Q: The target is EthD, an ethyl tert-butyl ether degradation protein from Hydrocarboniphaga effusa.

Target sequence: MTQASQFEIHMFMAVARVARGGRFPVGEHHPMLVLLRQHAGSDHDFDAAEIAVLRGGWTEIDFTKAGTLPPEAAEQTDEPFASCYAEALRDGSSLMVYDTIVEPKPAEKKAQSPEHPH

Starting nanobody, numbered sequentially along the chain: QVQLQESGGGLVQAGGSLRLSCAASGNILFINSMGWYRQAPGKEREFVASISSNGIIKYADSVKGRFTISRDNAKNTVYLQMNSLKPEDTAVYYCAVKEPDPSLGFGETLYWGQGTQVTVSS

Backbone model:
């Protein structure tokens, strides 16, 4: 059966660093879900996801996985997911942040060339 | 993959107490909730209690006021304190973890433990 909705929710899994203090101390790294309202059938909009995370007071964003939520996700009642899903539909995006603290990896080594020319 | 190990089950008289523990290990960055389900012989597995990643707690009506769920985030361990136990609480108790999965059903998948037997005698 064809769904008439023009929108769907894309879910991005990421780890990011607290840049603006509040719920968590600045500098902690936390896993999160970014829920974006996107036009049905569109590619994952990582640029919009990054903007949403930055606006939320986070930086150093490392996306690990993305997917399009099936229509059944709208039936999820567990919190905080249900509220975040509704917020994404209403406002265009939502962040669902996990309390888990992730130890950061040295970003310098990932970005640099090998020590020795090969 | 997530691995779950339950402990603390056993035989207890009605009115007694037990404390269940479940430790999660493996790839555990994205845990939406941890909780407990139970299955009595000849019945479907039913929800007992859960605690979400940000501390939101739910209980089945049949255990509310008697059971208490708690979590130690540093150890990724969930506990079920079961007080005022009744023969109706006799079941295999399963630890469960929900993780996000954007390609599945409700955007989540469940991982199950092996189960621990709780038997409440009259």
């Amino acid at each position: 059966m064809t769904q008439a909705s023009q929108f769907e929710i894309h879910m991005f899994m990421a780890v990011a660093r607290v840049a603006r203090g509040g719920r968590f101390p600045v500098g902690e790294h936390h896993p999160m879900l970014v829920l974006l309202r996107q036009h049905a059938g569109s590619d994952h909009d990582f640029d919009a996801a990054e903007i949403a995370v930055l606006r939320g007071g986070w930086t150093e964003i490392d996306f690990t996985k993305a997917g399009t939520l099936p229509p059944e996700a709208a039936e999820q009642t567990d919190e905080p997911f249900a509220s975040c899903y509704a917020e994404a539909l209403r406002d265009g995006s939502s962040l669902m942040v996990y309390d888990t603290i992730v130890e950061p990896k040295p970003a310098e080594k990932k970005a640099q060339s090998p020590e020795h020319p090969h | 993959q997530v691995q779950l190990q339950e402990s603390g089950g056993g035989l207890v008289q009605a009115g007694g107490s037990l404390r269940l523990s479940c430790a999660a290990s493996g790839n555990i960055l994205f845990i939406n909730s941890m909780g407990w389900y139970r299955q009595a012989p000849g019945k479907e597995r039913e929800f007992v209690a859960s605690i979400s990643s940000n501390g939101i707690i739910k209980y089945a009506d049949s255990v509310k006021g008697r059971f208490t769920i708690s979590r130690d985030n540093a150890k990724n361990t969930v506990y079920l304190q079961m007080n005022s136990l009744k023969p109706e609480d006799t079941a295999v108790y399963y630890c469960a973890v929900k993780e996000p999965d954007p390609s599945l059903g409700f955007g989540e998948t469940l991982y199950w433990g092996q189960g621990t037997q709780v038997t409440v005698s009259s």

A: Nothing here is measured in a lab; every structure and every effect is a computed prediction.

Q: Is the nanobody's Pro100Ile mutant predicted to strengthen or weaken binding?

A: Predicted to weaken it. Pro100, in the binder's CDR3 loop, rests against the target's Met13 and Leu33, and with isoleucine the model finds no reliable binding position. Both side chains are nonpolar, so the loss may lie in proline's compact ring or its restraint on the backbone.

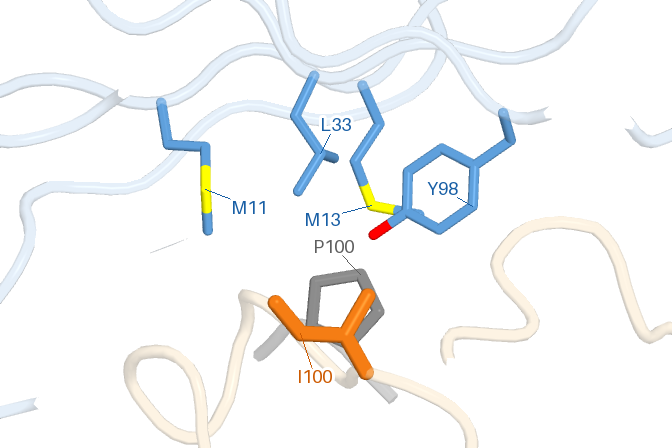
Pro100Ile beside the target's Met11, Met13, Leu33 and Tyr98, with the old side chain gray, the new one orange and target residues blue. These views use one predicted model apiece and draw its polar contacts as dashes; only those that persist from model to model count as bonds in the text.

Q: After Gly105Glu, how well does this binder bind?

A: Probably about as well as before. This CDR3 glycine only grazes the target's Pro70, Glu72 and Ala73. Glutamate lies against Glu72, where a second negative charge offers little attraction. Minor contacts appear elsewhere, but the starting design remains the current lead.

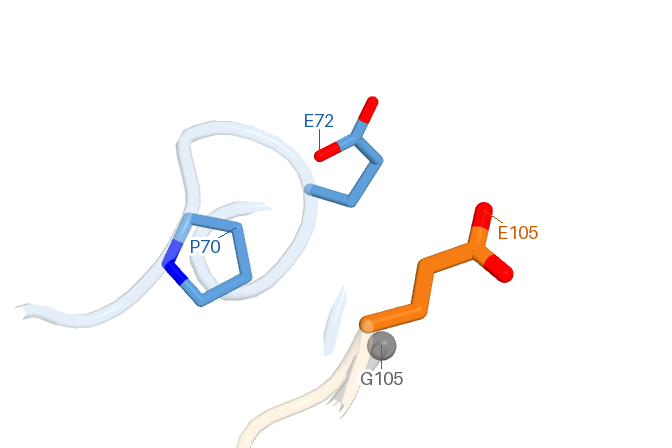
Gly105Glu with the target's Pro70 and Glu72.

Q: True or false: Phe30Val would cost the binder some of its binding.

A: True, a great deal of predicted binding is lost. Phe30, in CDR1, nestles among the target's Met13, Pro31, Met32, Leu33 and Tyr98. Valine is probably too short to fill that largely hydrophobic patch, and the mutant has no dependable placement.

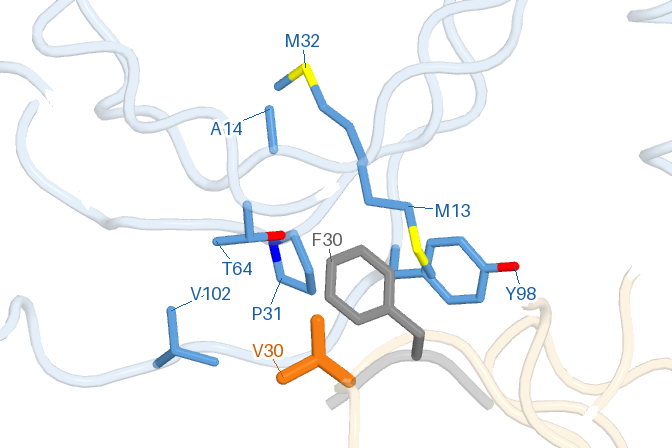
Phe30Val with target residues including Met13, Pro31, Met32 and Tyr98.

Q: Does Ile57Thr + Gly107Leu strengthen or weaken predicted binding?

A: Neither; it stays about the same. The binder's position 57, in CDR2, makes no lasting contact with either side chain. In CDR3, Gly107 hardly reaches the target, whereas leucine meets its Leu69, Ala73, Gln76 and Phe81. However, the binder's Phe106 lets go of the target's Glu72, Glu75 and Gln76, so gain and loss may cancel. Neither mutation is kept.

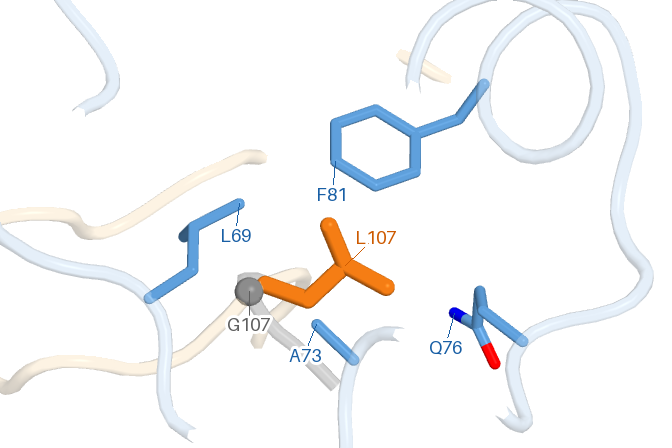
Gly107Leu with the target's Leu69, Ala73, Gln76 and Phe81.

Q: How well does the binder do after Ile28Thr + Leu29Ala?

A: Probably less well than before. In CDR1, Ile28 has no stable contact, and Leu29 only brushes the target's Pro31, Thr100 and Val102. The mutant cannot be placed with confidence. Such light contacts explain little, though the two residues might help position the neighboring Phe30.

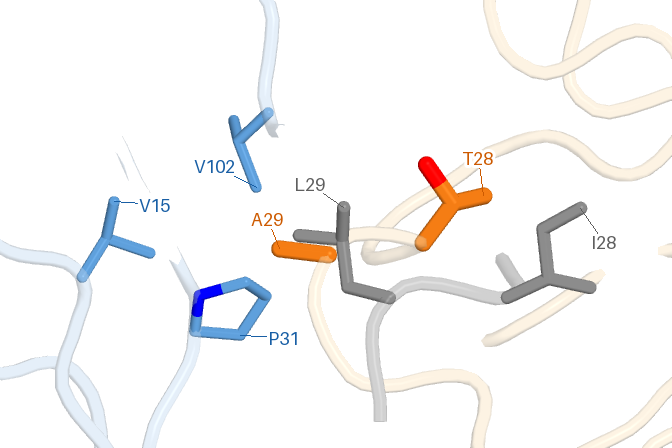
Ile28Thr + Leu29Ala with the target's Val15, Pro31 and Val102.

Q: True or false: Ile31Val + Gly105Ala + Gly107Arg would cost some binding.

A: True, the prediction is weaker. Ile31, in CDR1, skims the target's Tyr98, while the two glycines lie loosely near its stretch from Leu69 to Ala73. No trustworthy complex emerges. Replacing both glycines could restrict how CDR3 bends, but the three mutations cannot be judged separately.

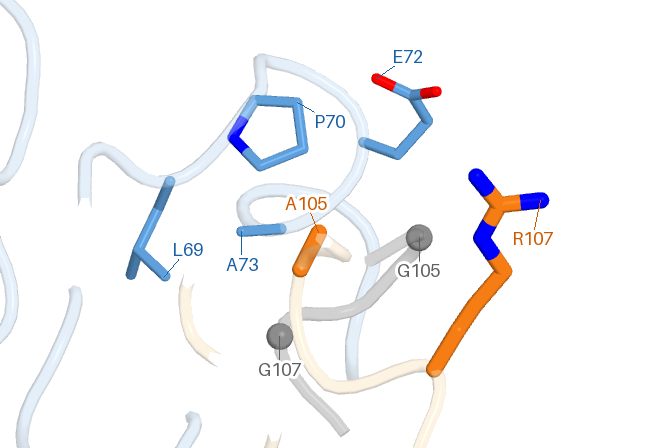
Gly105Ala and Gly107Arg with the target's Leu69, Pro70, Glu72 and Ala73.

Q: Is Gly105Tyr predicted to strengthen or weaken binding?

A: Predicted to weaken it. Tyrosine leans on the target's Glu72, which glycine scarcely reaches. Glutamate makes that same contact without penalty, so the contacts do not explain the drop; perhaps a bulky ring is harder to accommodate.

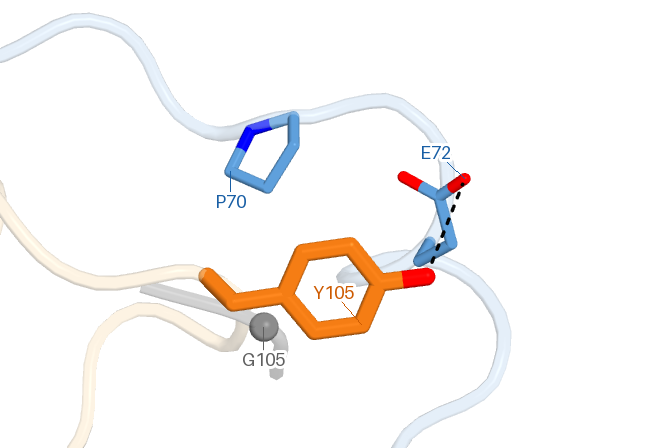
Gly105Tyr with the target's Pro70 and Glu72.

Q: After Leu29Ser, how well does it bind?

A: Probably less well. Serine sits against the target's Pro31, where leucine makes only glancing contact with Pro31, Thr100 and Val102. No firm contact is lost, but together with the mutant containing Leu29Ala, this suggests that a larger nonpolar side chain suits this edge of the interface.

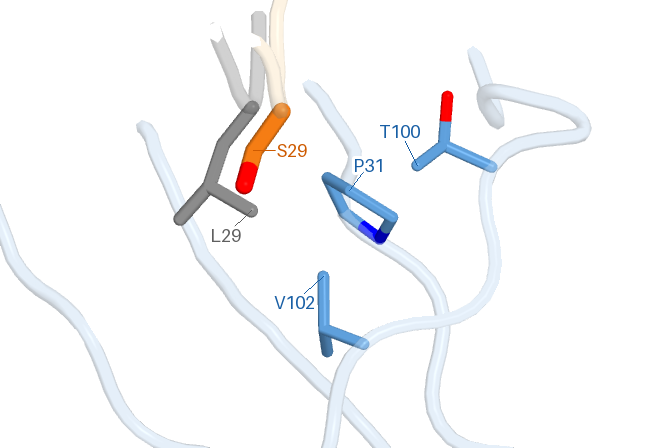
Leu29Ser with the target's Pro31, Thr100 and Val102.

Q: True or false: Lys58Ser would give up some binding.

A: True, predicted binding falls. Lys58, in CDR2, forms a salt bridge with the target's Asp78, while the short, uncharged serine holds no lasting contact. A few contacts rearrange elsewhere, but the lost charge pair is the likeliest cause.

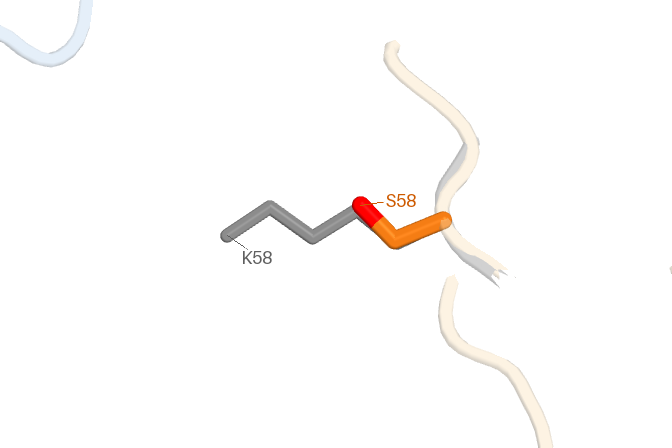
Lys58Ser with the old binder laid onto the new pose, and no target residue close enough to draw.

Q: Does Ile31Leu + Pro100Leu strengthen or weaken binding in the prediction?

A: It is predicted to weaken it greatly, leaving no credible binding position. The binder gives up Ile31, which lightly touches the target's Tyr98, and Pro100, which rests on its Met13 and Leu33. Since Pro100Ile alone also hurts, the proline is a reasonable suspect, though Ile31Leu may contribute.

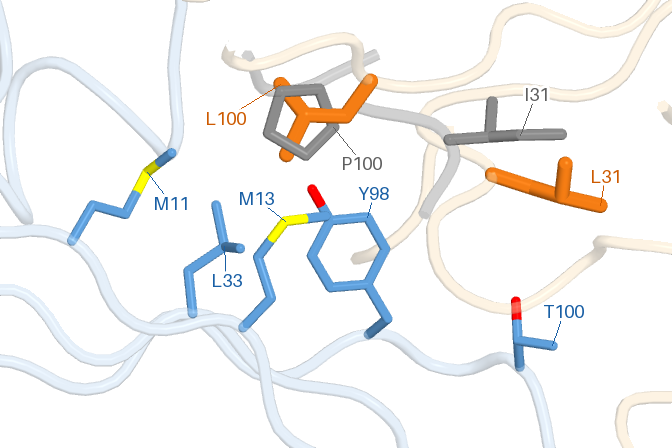
Ile31Leu + Pro100Leu with the target's Met11, Met13, Leu33, Tyr98 and Thr100.

Q: After Phe30Ser + Gly107Ala, how well does the binder hold on?

A: Probably far less well, and its placement becomes uncertain. Small, polar serine replaces the ring that fills the patch around the target's Met13, Leu33 and Tyr98, while Gly107 has little contact to lose. The alanine's effect is not isolated, but the result echoes Phe30Val.

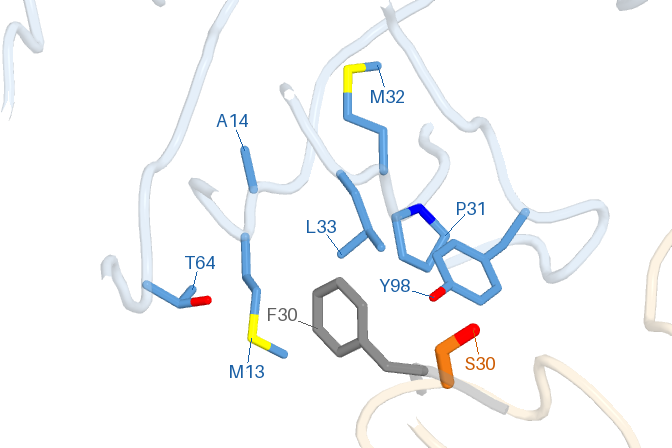
Phe30Ser laid onto the earlier design's pose, with target residues including Met13, Pro31, Leu33 and Tyr98.

Q: True or false: Gly107Leu + Glu108Phe would cost the binder some binding.

A: False; it gains a great deal of predicted binding and becomes the current lead, carrying both mutations forward. In CDR3, Glu108 hydrogen-bonds to the target's Gln76 but sits near the similarly charged Asp78. Phenylalanine removes that likely repulsion, lies against Gln76, Asp78 and Phe81, and bonds to Gln76 through its backbone. Leu107 now covers the target's Pro70, Glu72 and Ala73.

The whole binder shifts. Its Phe30 gains a backbone hydrogen bond to the target's Tyr98, and its Ser53 one to Asp99. Some contacts of its Pro100 and Pro102 disappear, as does the Lys58 salt bridge. Gly107Leu brings no gain when paired with Ile57Thr, which points to Phe108 or the combination, but Glu108Phe is not tested alone.

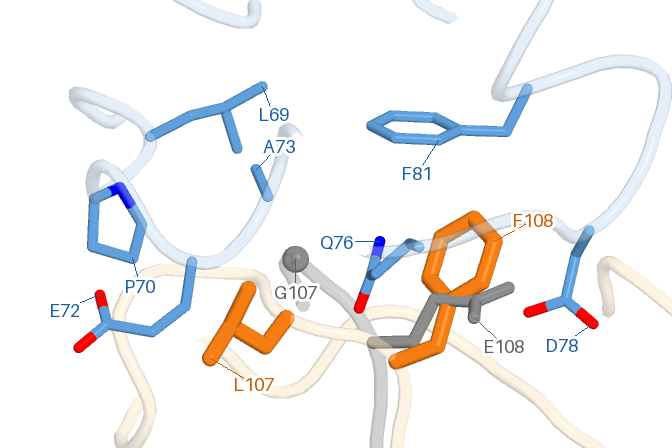
Gly107Leu + Glu108Phe with target residues including Pro70, Glu72, Ala73, Gln76, Asp78 and Phe81.

Q: Is Pro100Arg + Phe106Asn predicted to strengthen or weaken binding?

A: Predicted to weaken it greatly. In the current lead, Pro100 contacts the target's Met11, and Phe106 lies across its Met11, Met13, Ala66 and Gly67. The mutant docks differently, with Arg100 just reaching the target's Glu87 and Asn106 hydrogen-bonding to its Asp91, Ser93, Ser94 and Leu95. These polar bonds apparently cannot replace the hydrophobic packing.

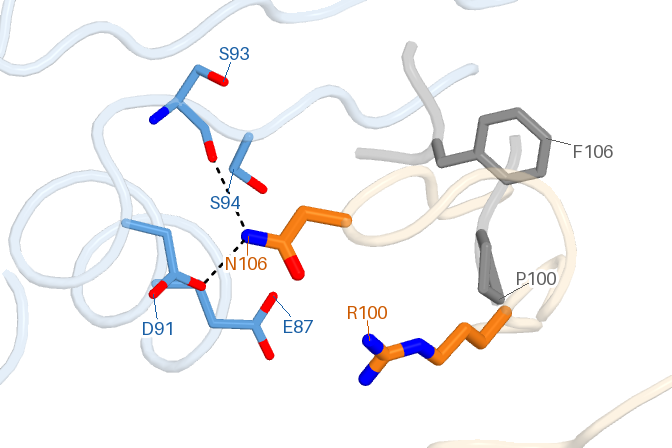
Pro100Arg + Phe106Asn with the old binder laid onto the new pose, near the target's Glu87, Asp91, Ser93 and Ser94.

Q: After Ser53Asp, how well does this binder bind?

A: Probably better than before, and this mutant becomes the current lead. Ser53, in CDR2, touches the target's Tyr98 and pairs backbone to backbone with Asp99. Aspartate keeps the Tyr98 contact and hydrogen-bonds to the backbone of the target's Asp99 and Thr100, as well as to the Thr100 side chain. A carboxylate accepts such bonds well, which seems to outweigh the nearby negative charge of Asp99. The binder's Phe108 also reaches the target's Leu33, while its Asn54 and Ile56 lose contacts.

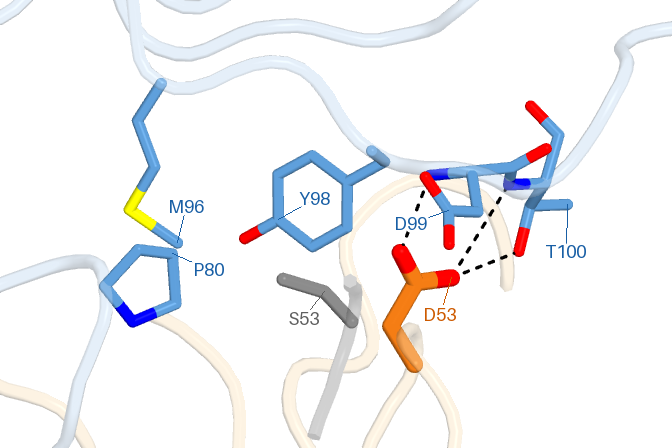
Ser53Asp with the target's Pro80, Met96, Tyr98, Asp99 and Thr100.

Q: True or false: Gly105His + Phe106Tyr + Phe108Tyr would cost some binding.

A: True, and the predicted loss is large. His105 stays as peripheral as glycine. Tyr106 leaves the patch around the target's Met11 and Met13 and merely brushes Gln76, while Tyr108 loses phenylalanine's hold on the target's Leu33, Phe81 and Gln76. The binder's Lys98 also loses a salt bridge to the target's Asp78, although its Asp101 gains one to Lys65. The added hydroxyls may be hard to bury, but no single mutation can be blamed.

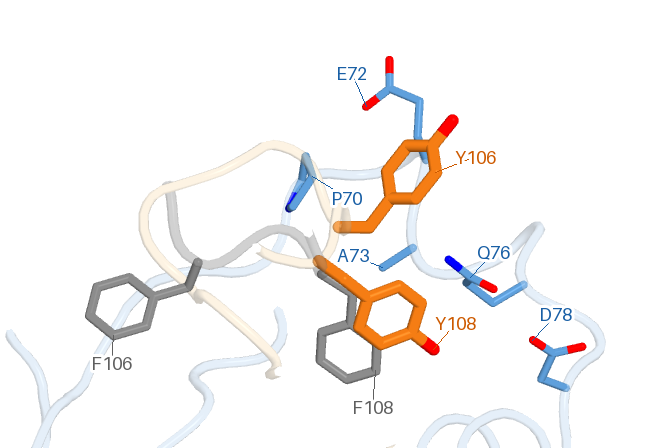
Phe106Tyr and Phe108Tyr with the old binder laid onto the new pose, near the target's Pro70, Glu72, Ala73, Gln76 and Asp78.

Q: Does Gly105Val + Phe106Tyr strengthen or weaken predicted binding?

A: It weakens it sharply, even with Phe108 intact. Val105 only skims the target's Pro70, and Tyr106 keeps none of phenylalanine's contacts with its Met11, Met13, Lys65, Ala66 and Gly67. The binder's Phe30 also loses its backbone bond. Both mutants containing Tyr106 also replace Gly105, so the cause could be the hydroxyl, a less flexible loop, or both.

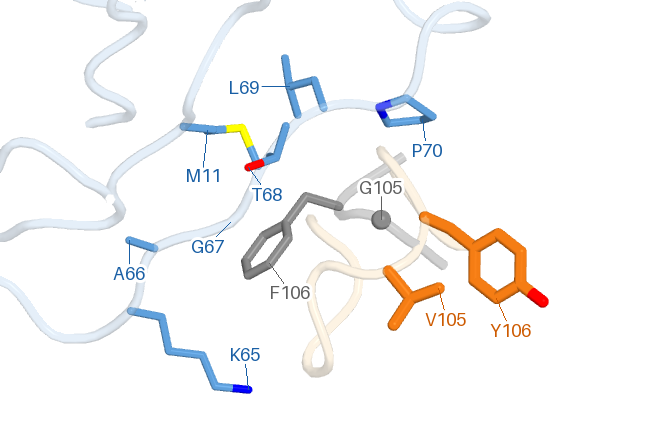
Gly105Val + Phe106Tyr with target residues including Met11, Lys65, Ala66, Gly67 and Pro70.

Q: How well does it bind after Ile31Val + Asp53Trp?

A: Probably far less well. Val31 grazes the target's Tyr98 just as isoleucine does. Trp53 spreads over the target's Pro80, Met96, Val97, Tyr98 and Asp99, but makes none of aspartate's hydrogen bonds. Extra surface may be a poor trade for those bonds, though Ile31Val could share the blame.

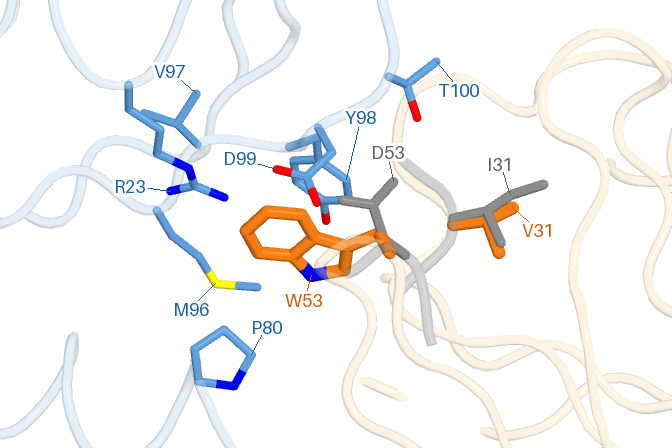
Ile31Val + Asp53Trp with target residues including Pro80, Met96, Tyr98, Asp99 and Thr100.

Q: True or false: Asn32Leu + Ser52Arg + Ile57Thr would cost the binder some binding.

A: False; it gains predicted binding, and all three mutations are kept. In the current lead, CDR1's Asn32 only brushes the target's Asp78, Met96 and Tyr98, whereas leucine settles against the rings of Pro80 and Tyr98, a natural setting for a nonpolar side chain. In CDR2, Ser52 has no stable contact, but the longer arginine reaches the target's Pro80. Thr57 stays out of contact. The binder's Asp53 loses its bond to the target's Thr100, while its Asn54 meets Asp99. The new packing on Pro80 plausibly helps, but the credit cannot be divided.

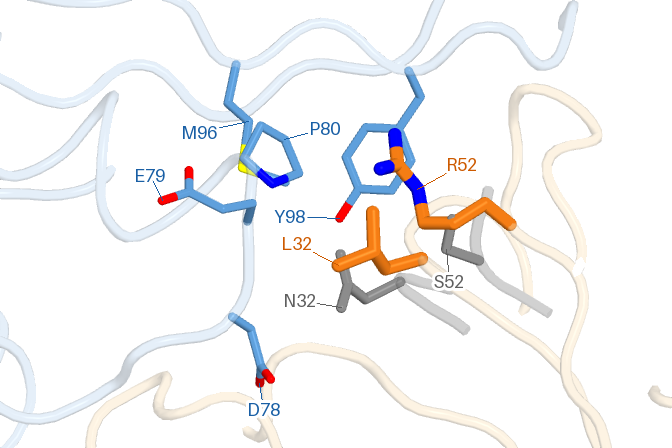
Asn32Leu and Ser52Arg with the target's Asp78, Glu79, Pro80, Met96 and Tyr98.

Q: Which design comes out best overall?

A: That last mutant, Asn32Leu + Ser52Arg + Ser53Asp + Ile57Thr + Gly107Leu + Glu108Phe relative to the start. It is predicted to bind far better than the starting nanobody, with a confidently modelled interface.

Final sequence: QVQLQESGGGLVQAGGSLRLSCAASGNILFILSMGWYRQAPGKEREFVASIRDNGITKYADSVKGRFTISRDNAKNTVYLQMNSLKPEDTAVYYCAVKEPDPSLGFLFTLYWGQGTQVTVSS

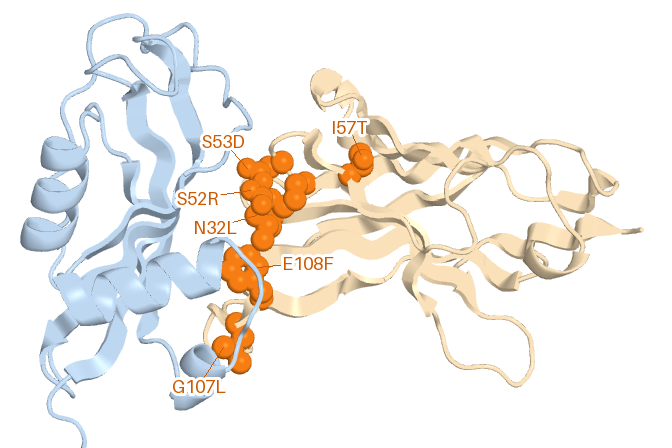
The whole final complex, with the target pale blue, the binder pale orange and side chains that differ from the start as orange spheres.

Q: What does this target want from a binder?

A: The predictions favor hydrophobic coverage of its strands around Met11, Met13 and Leu33. Three binder phenylalanines supply much of it: Phe30 against the target's Met13, Pro31, Leu33 and Tyr98; Phe106 against Met11, Met13 and Lys65 through Gly67; and Phe108 against Leu33, Phe81 and Met96. The binder's compact Pro100 fits on the same surface. Around that core, the favored design places Leu107 against the target's Pro70, Glu72, Ala73 and Gln76, Leu32 and Arg52 against its Pro80, and Leu29 against its Val102.

The favored polar contacts are a short hydrogen-bond acceptor, binder Asp53, at the backbone of the target's Asp99, and a positive partner for the target's Asp78, supplied first by the binder's Lys58 and finally by its Lys98.

The predictions argue against shrinking the binder's Phe30 or Leu29, replacing its Pro100, or putting a ring at position 105. With less certainty, because the mutations come in groups, they also disfavor polar groups at binder positions 106 and 108 and a bulky aromatic at 53.